Client: An arginine in a loop of my target, a deaminase from Priestia taiwanensis, stands out for the cluster of binder residues around it. The binder is a 94-residue minibinder.

Target sequence: MDKMRKSWDHYFLEIAEVVASRSTCPRLHVGCVIVKNRHIVSTGYNGSIHGHDHCEDVGCLIDQNGRCIRTLHAEENAVLHAERESLKDAIAYITHEPCEKCAKTLAQAGVKRIVFANGYPNQWNKHFLKDIEILHLSID

Starting design: SPINLLNMSKKEIKKLLNSLSYFQIGDVLEESFKEETQDDDVELSEDESKDYIYLEADNAKDDYLRVEIDKKTGEAAALVFMKDGELEYIDLSN

Here is the predicted structure of the unmutated complex.
């Protein structure tokens, strides 16, 4: 007997992986898909600010903690590409656990649910995002 | 008479869910979700994380009712309900 279908969450996380494949960051490929009522309202991947060179072509600008500072995060780009009202009560699907700042940005935009494939919800995200569900979901 | 998990006490929910197969939990989720949302267009799904099995009823309006089952114990650990952007979380782990 076939098992139940994989969820829409699984489906949109797989799309976020496809979005991540467009990233030119040599360190990590991150994709974000924002969905409302089963419709994609925006996508974003980590990459250079519009009009700047890609890290793959010119190398990374790395801060003292080893983090790339040339690029915007996938979540930031997805928010910037969306109409503001479309983000209210939306769901963010991200290939990797969002950092604290990105999680706060999504919450402030009105996102009510964050689902990610890689990582675990940290204690600080639970503290700041009490009214928002953060779900880790395994994808094959 | 239809079962609605959200009209039950925490103890009653845990006792019921722990007595049911995953297939039966799906049926109870669907019935409870239809009652709470008044939406007959419901999808059932099964997914997982490292530590949990997720059994969920949802609709096209991004409402959902999910049971989270602890893989180590096989017991229901949470019931999560989202409707109209409002989240209700019921901890069943104790």
């Amino acid at each position: 007997m076939d098992k139940m279908r994989k969820s829409w969450d699984h489906y949109f996380l797989e799309i976020a992986e496809v979005v991540a494949s467009r990233s030119t960051c040599p360190r990590l490929h991150v994709g974000c898909v924002i969905v409302k009522n089963r419709h994609i309202v925006s996508t974003g991947y980590n990459g250079s600010i519009h009009g700047h060179d890609h890290c793959e072509d010119v190398g990374c600008l790395i801060d003292q903690n080893g983090r790339c500072i040339r690029t915007l995060h996938a979540e930031e780009n997805a928010v910037l590409h969306a109409e503001r009202e479309s983000l209210k009560d939306a769901i963010a699907y991200i290939t990797h656990e969002p950092c604290e700042k990105c999680a706060k940005t999504l919450a402030q935009a009105g996102v009510k649910r964050i689902v990610f494939a890689n990582g675990y919800p940290n204690q600080w995200n639970k503290h700041f995002l009490k009214d928002i569900e953060i779900l880790h979901l395994s994808i094959d | 008479s239809p079962i609605n998990l959200l009209n039950m006490s925490k103890k009653e929910i845990k006792k019921l869910l722990n007595s049911l197969s995953y297939f039966q939990i799906g049926d109870v989720l669907e019935e409870s979700f239809k009652e709470e949302t008044q939406d007959d267009d419901v999808e059932l799904s099964e997914d997982e994380s490292k530590d949990y099995i997720y059994l969920e009823a949802d609709n096209a309006k991004d409402d959902y009712l999910r049971v989270e089952i602890d893989k180590k114990t096989g017991e229901a650990a949470a019931l999560v309900f989202m409707k109209d952007g409002e989240l209700e979380y019921i901890d069943l782990s104790n």

Consultant: That is the target's Arg38, which forms salt bridges with binder Glu43 and Asp58. The binder's strands also meet the target's N-terminal segment and its stretch from Glu133 to Ser138. None of these binders has been made or assayed, so every structure and binding effect is a prediction. Each round changes the current lead, the best binder so far, and is judged against it.

Client: What do Glu48Lys and Asp58Glu do?

Consultant: They are predicted to weaken binding greatly. In the starting design, Glu48 shares a backbone hydrogen bond with target Ser138, and Asp58 pairs with target Arg38. The variant has no reliable bound structure, so I cannot separate the charge reversal from the lengthened acid. Neither is kept.

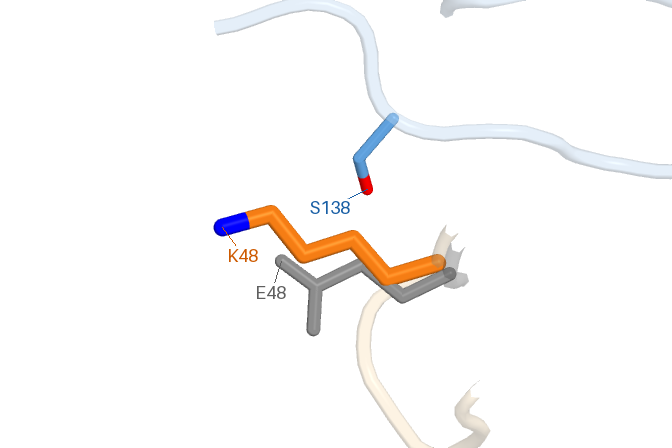
Glu48Lys is shown near target Ser138, with the old side chain gray, the new one orange and target residues blue. In every panel, a dashed line is a polar contact in that particular model; the discussion ignores those that don't recur across predictions.

Client: And Phe23Asn, in the second helix?

Consultant: Computed binding goes up, making this the current lead. The phenylalanine has no consistent target contact, while asparagine grazes target Lys3 and Met4. A small polar group may suit that charged end of the target, though such light contact explains little.

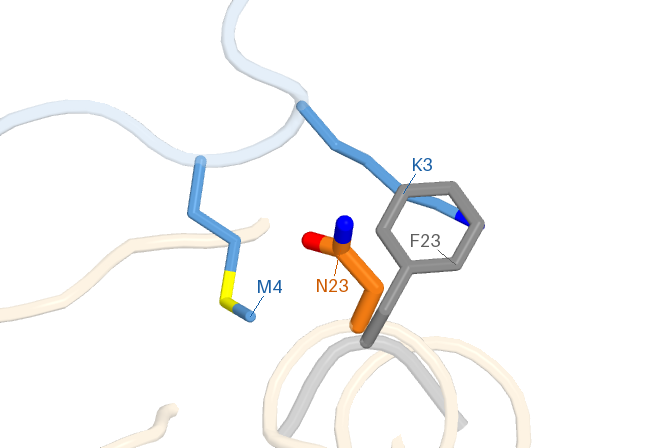
Phe23Asn is shown with target Lys3 and Met4.

Client: What about Ala60Gln, in a loop?

Consultant: It is expected to hurt badly, and is dropped. Alanine rests against target Arg38, whereas glutamine only skims Trp8, Asn37 and Arg38. Binder Glu43 loses its packing against Trp8 and its salt bridge to Arg38, which now pairs with binder Asp62. The extra bulk probably disturbs the arrangement around the arginine.

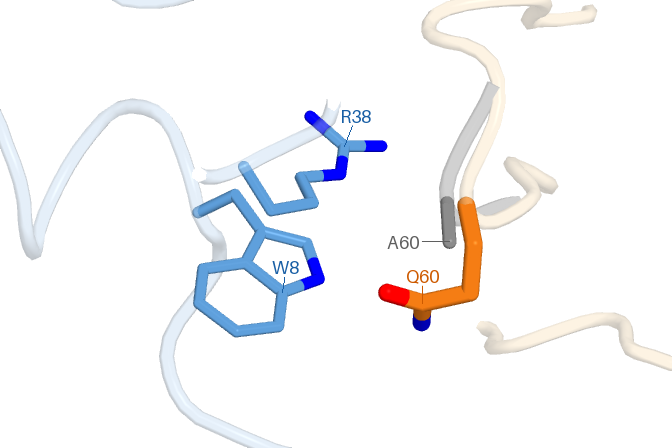
Ala60Gln appears beside target Trp8 and Arg38.

Client: Suppose Glu56Met comes with Leu87Phe?

Consultant: That design is predicted to bind better and becomes the current lead. On the second strand, methionine gives up a salt bridge to target Arg113 but removes a negative charge near target Asp9. On the fifth, phenylalanine extends leucine's contact with target Glu133 to Asp131 and Ile132. Less repulsion, broader packing or both could account for the gain.

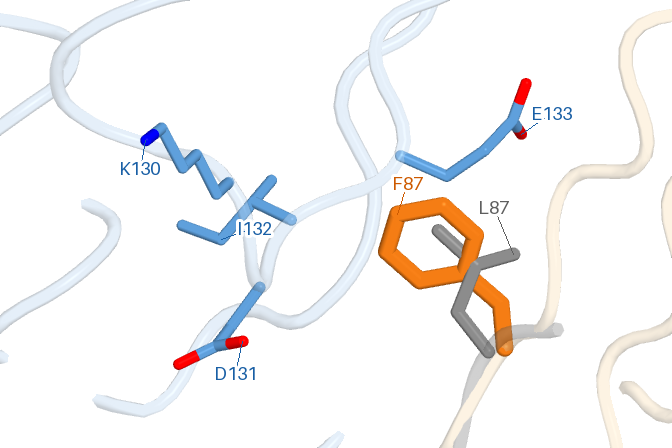
Leu87Phe is drawn with target Lys130, Asp131, Ile132 and Glu133.

Client: How do Glu43Asp and Val67Ala fare?

Consultant: Computed binding stays about level, so the current lead stands. The shorter acid on the first strand keeps its bonds to target Trp8 and Arg38 and adds a salt bridge to Arg5, with no net benefit for the pair. Neither side chain at binder position 67 consistently reaches the target.

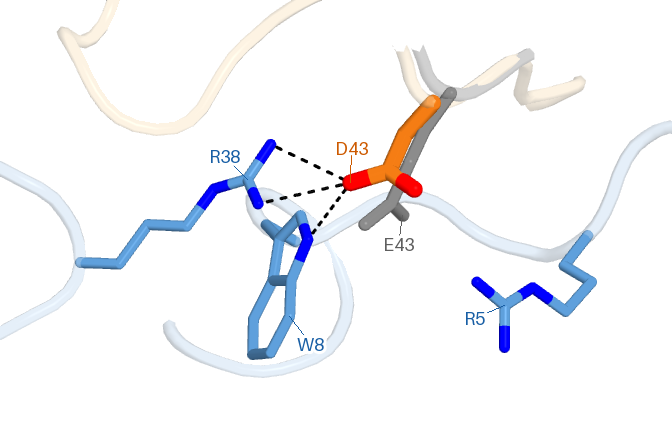
Glu43Asp is shown among target Arg5, Trp8 and Arg38.

Client: What happens with Glu48Arg alone?

Consultant: It is predicted to impair binding and is set aside. The backbone hydrogen bond to target Ser138 fades to a glancing contact. Binder Asp47 also loses its bond to the backbone of target Ser7, and binder Ser49 leaves target His136. A long, positive side chain may unsettle this end of the first strand, which would also fit the lysine round.

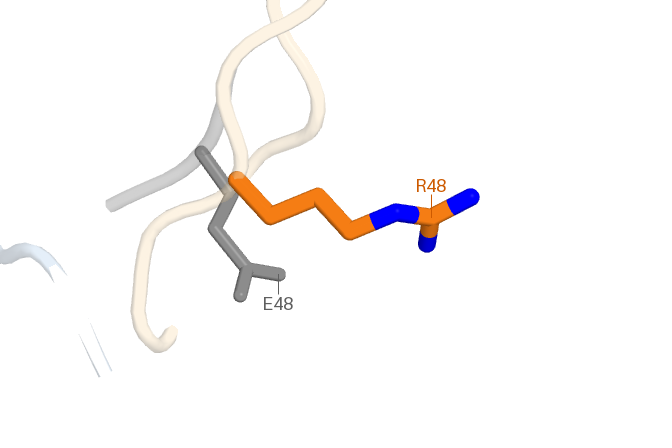
Glu48Arg is shown with no target residue near enough to draw.

Client: And Ser49Ala, Asp62Ile and Phe87Pro together?

Consultant: Computed binding goes down sharply, and none is kept. No dependable complex emerges. In the current lead, Ser49 touches target His136, Asp62 hydrogen-bonds to the backbone of target Asn37, and Phe87 covers target Asp131 to Glu133. Isoleucine's side chain cannot make that bond and proline tends to disrupt strands, but the blame cannot be apportioned.

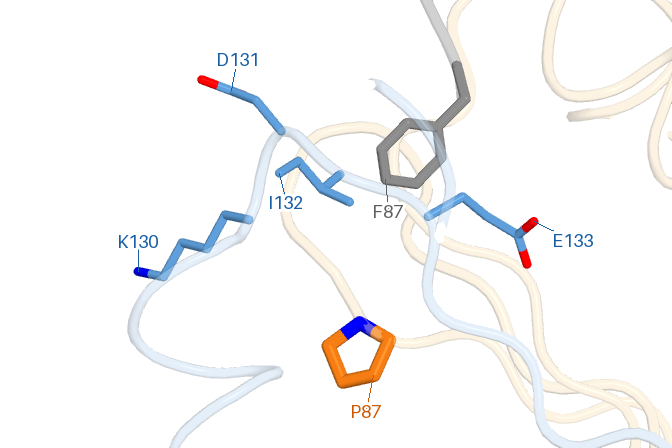
Phe87Pro is laid onto the earlier design's pose beside target Lys130 to Glu133.

Client: What of Glu46Lys, Glu48Asp and Tyr54Phe?

Consultant: They are predicted to strengthen binding, and all three enter the current lead. Lys46, on the first strand, keeps the contacts with target Met4 and Arg5 and adds a salt bridge to Asp2. Phe54, on the second, loses tyrosine's hydrogen bond to target His136 but lies against Leu137 as well as Leu135, a natural setting for a nonpolar ring. Asp48 only brushes target Ser138, while binder Ser49 now hydrogen-bonds to it. No single change can take the credit.

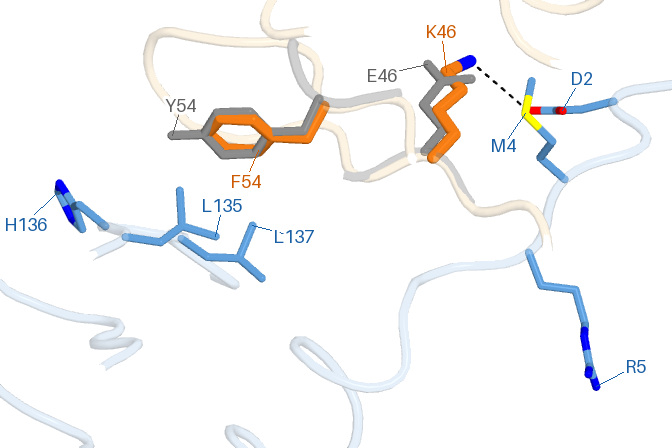
Glu46Lys and Tyr54Phe appear with target Asp2, Met4, Arg5 and Leu135 to Leu137.

Client: How about Asn59Gln, on the second strand?

Consultant: It is predicted to bind worse, so asparagine stays. The hydrogen bond from this position's backbone to target Arg38 disappears, as do those from binder Ser49 and Lys50 to target Ser138. The longer side chain may shift how the binder sits.

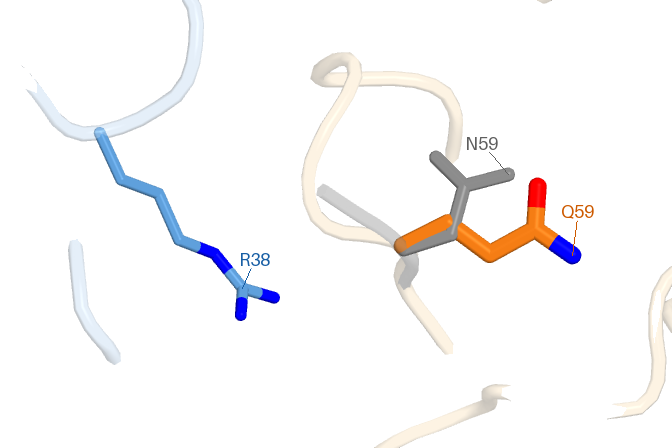
Asn59Gln is drawn next to target Arg38.

Client: What follows from Asp47Phe with Gly85Val?

Consultant: The pair is expected to hurt severely and is discarded. Asp47 hydrogen-bonds to both the backbone and side chain of target Ser7, which a phenyl ring cannot do. Gly85, near target Lys112, may allow a loop shape that valine resists. Both explanations are tentative, since the variant cannot be placed with confidence.

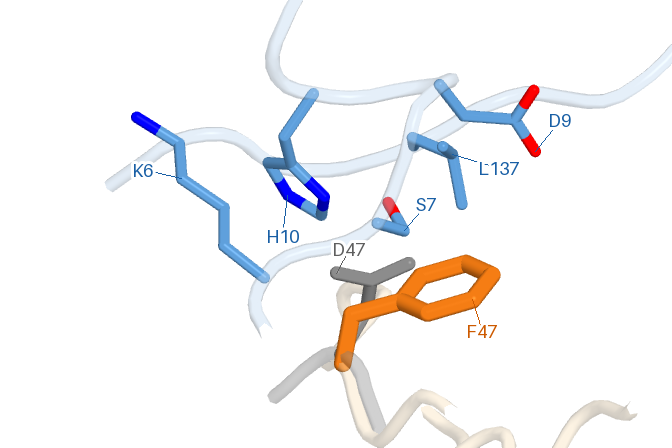
Asp47Phe is shown with target Lys6, Ser7, Asp9, His10 and Leu137.

Client: And Ser49Ala by itself?

Consultant: Predicted binding is essentially unchanged, and serine stays. Its hydrogen bonds to target Ser138 go, but binder Lys50 now pairs backbone to backbone with that residue, and binder Asp47 meets target Ile139. The loop seems adaptable, which points suspicion at Asp62Ile or Phe87Pro in the earlier round.

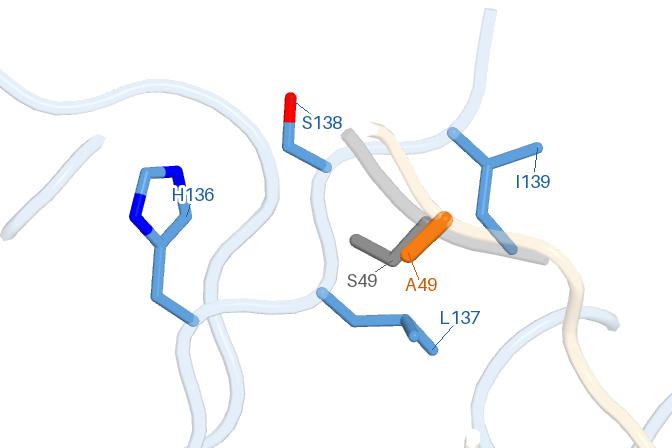
Ser49Ala appears alongside target His136 to Ile139.

Client: What does Asp62Thr do on the third strand?

Consultant: Computed binding goes down, so aspartate remains. Threonine still sits against target Ile91 but misses the hydrogen bond to the Asn37 backbone, and binder Ala60 loses its packing against target Arg38. The aspartate seems to help seat the binder on that target loop.

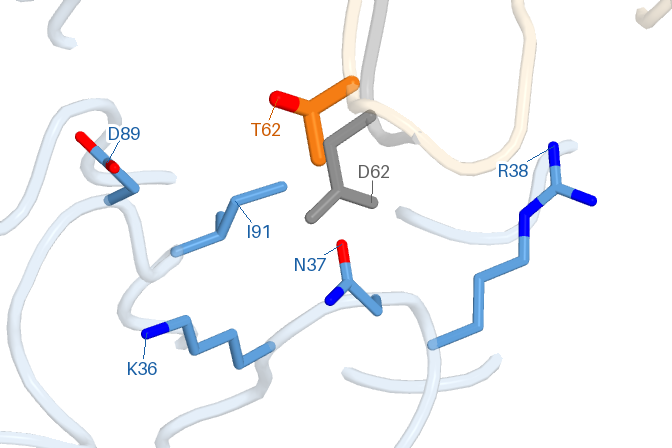
Asp62Thr is drawn with target Lys36, Asn37, Arg38, Asp89 and Ile91.

Client: How do Asn23Tyr and Tyr64Arg compare?

Consultant: They are predicted to weaken binding, and neither is carried forward. Tyr64, on the third strand, lies against target Arg113 and Glu133 and hydrogen-bonds to both. Arginine gains a salt bridge to target Asp9 but puts positive charge beside Arg113. Tyr23 loses asparagine's packing against target Lys3, and the salt bridges from binder Asp27 to Lys3 and binder Lys46 to target Asp2 vanish. Either site could be responsible.

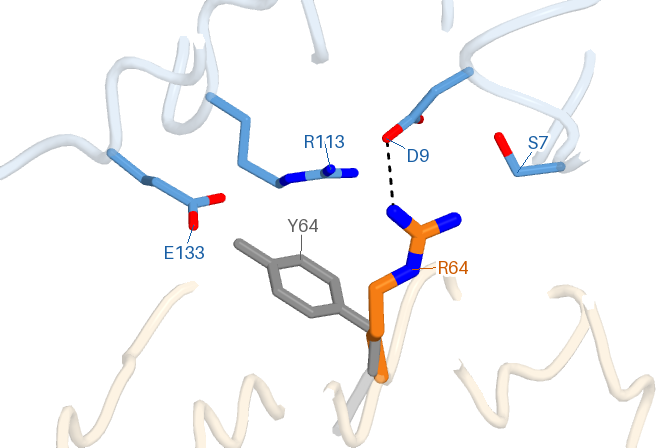
Tyr64Arg is shown among target Ser7, Asp9, Arg113 and Glu133.

Client: What about Phe54Leu, Leu55Gln and Lys61Phe?

Consultant: That variant is predicted to bind far worse and is dropped, with no trustworthy bound arrangement to inspect. In the current lead, Phe54 covers target Leu135 and Leu137, Leu55 meets target Met4, and Lys61 just reaches target Asn37. Shrinking one hydrophobic side chain and making its neighbor polar plausibly erodes the packing, though Lys61Phe may contribute.

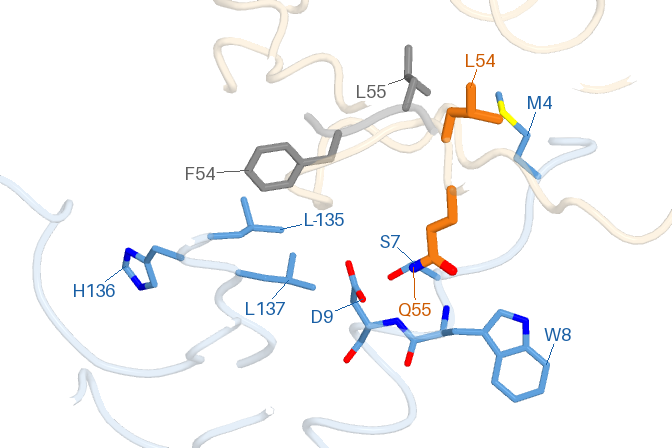
Phe54Leu and Leu55Gln are laid onto the earlier design's pose, near target residues including Met4, Leu135 and Leu137.

Client: And Tyr22Phe, Glu43Gln and Phe87Arg?

Consultant: They are predicted to impair binding greatly, so the current lead holds. Gln43 hydrogen-bonds to target Arg5 but loses the Trp8 bond and, being neutral, the Arg38 salt bridge. Arg87 keeps only Glu133 of the target stretch that phenylalanine covers. Binder position 22 grazes target Met4 either way, making the other two changes likelier causes.

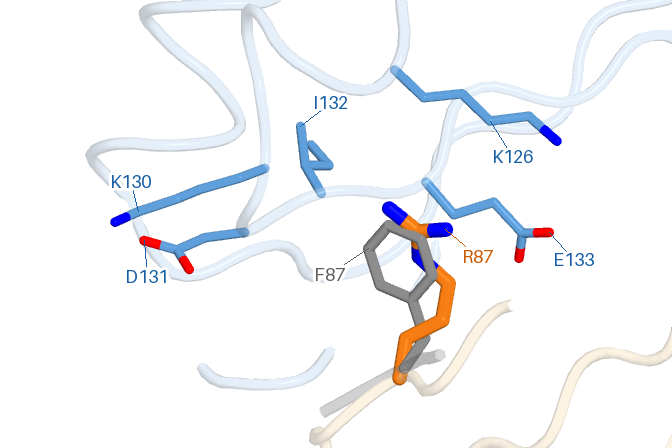
Phe87Arg appears with target Lys126 and Lys130 to Glu133.

Client: What comes of Leu55Arg, Asp62Leu and Glu68Ser?

Consultant: Computed binding goes down steeply, and none is adopted. Serine would remove a negative charge near target Glu133, but the other changes replace a hydrophobic partner of target Met4 and the acid bonded to target Asn37. Without a credible complex, it is only an inference that those losses dominate.

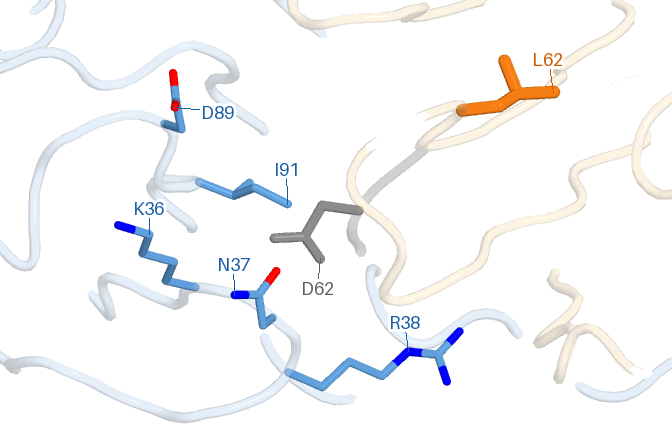
Asp62Leu is laid onto the earlier design's pose beside target Lys36 to Arg38, Asp89 and Ile91.

Client: Which design is best overall?

Consultant: The one carrying Phe23Asn, Glu46Lys, Glu48Asp, Tyr54Phe, Glu56Met and Leu87Phe. It is predicted to bind far better than the start, with a confidently modelled interface.

Final design: SPINLLNMSKKEIKKLLNSLSYNQIGDVLEESFKEETQDDDVELSKDDSKDYIFLMADNAKDDYLRVEIDKKTGEAAALVFMKDGEFEYIDLSN

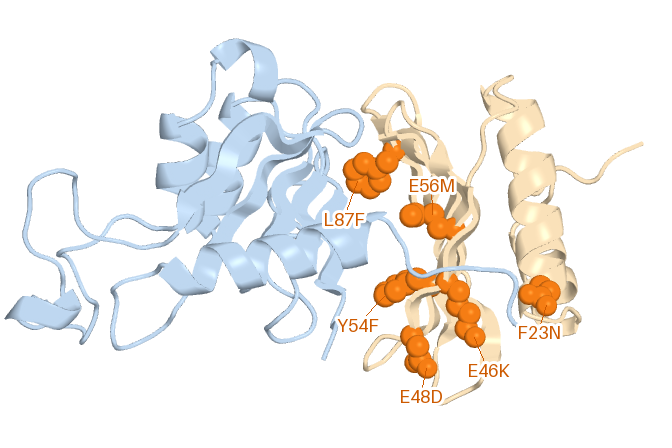
The whole final complex shows the target in pale blue and the binder in pale orange, with side chains that differ from the start as orange spheres.

Client: So what does this target want from a binder?

Consultant: Around target Asn37 and Arg38, the predictions favor an acid at binder position 43, aspartates at 58 and 62, asparagine at 59 and a small residue at 60. Along the target's N-terminal segment, they favor binder Asn23 by Lys3, Lys46 opposite Asp2, hydrophobic Leu55 on Met4 and Asp47 bonded to Ser7. Across target Lys130 to Leu137, they favor aromatic rings: binder Phe54, Tyr64 and Phe87.

They disfavor bulk at binder position 60, positive charge at 48 and loss of the aspartate at 62, while 49 tolerates alanine. Arginine at 55, 64 or 87, proline at 87 and losing the acid at 43 or 47 also look worth avoiding. Those warnings, like several of the preferences, rest on combined changes and are less certain.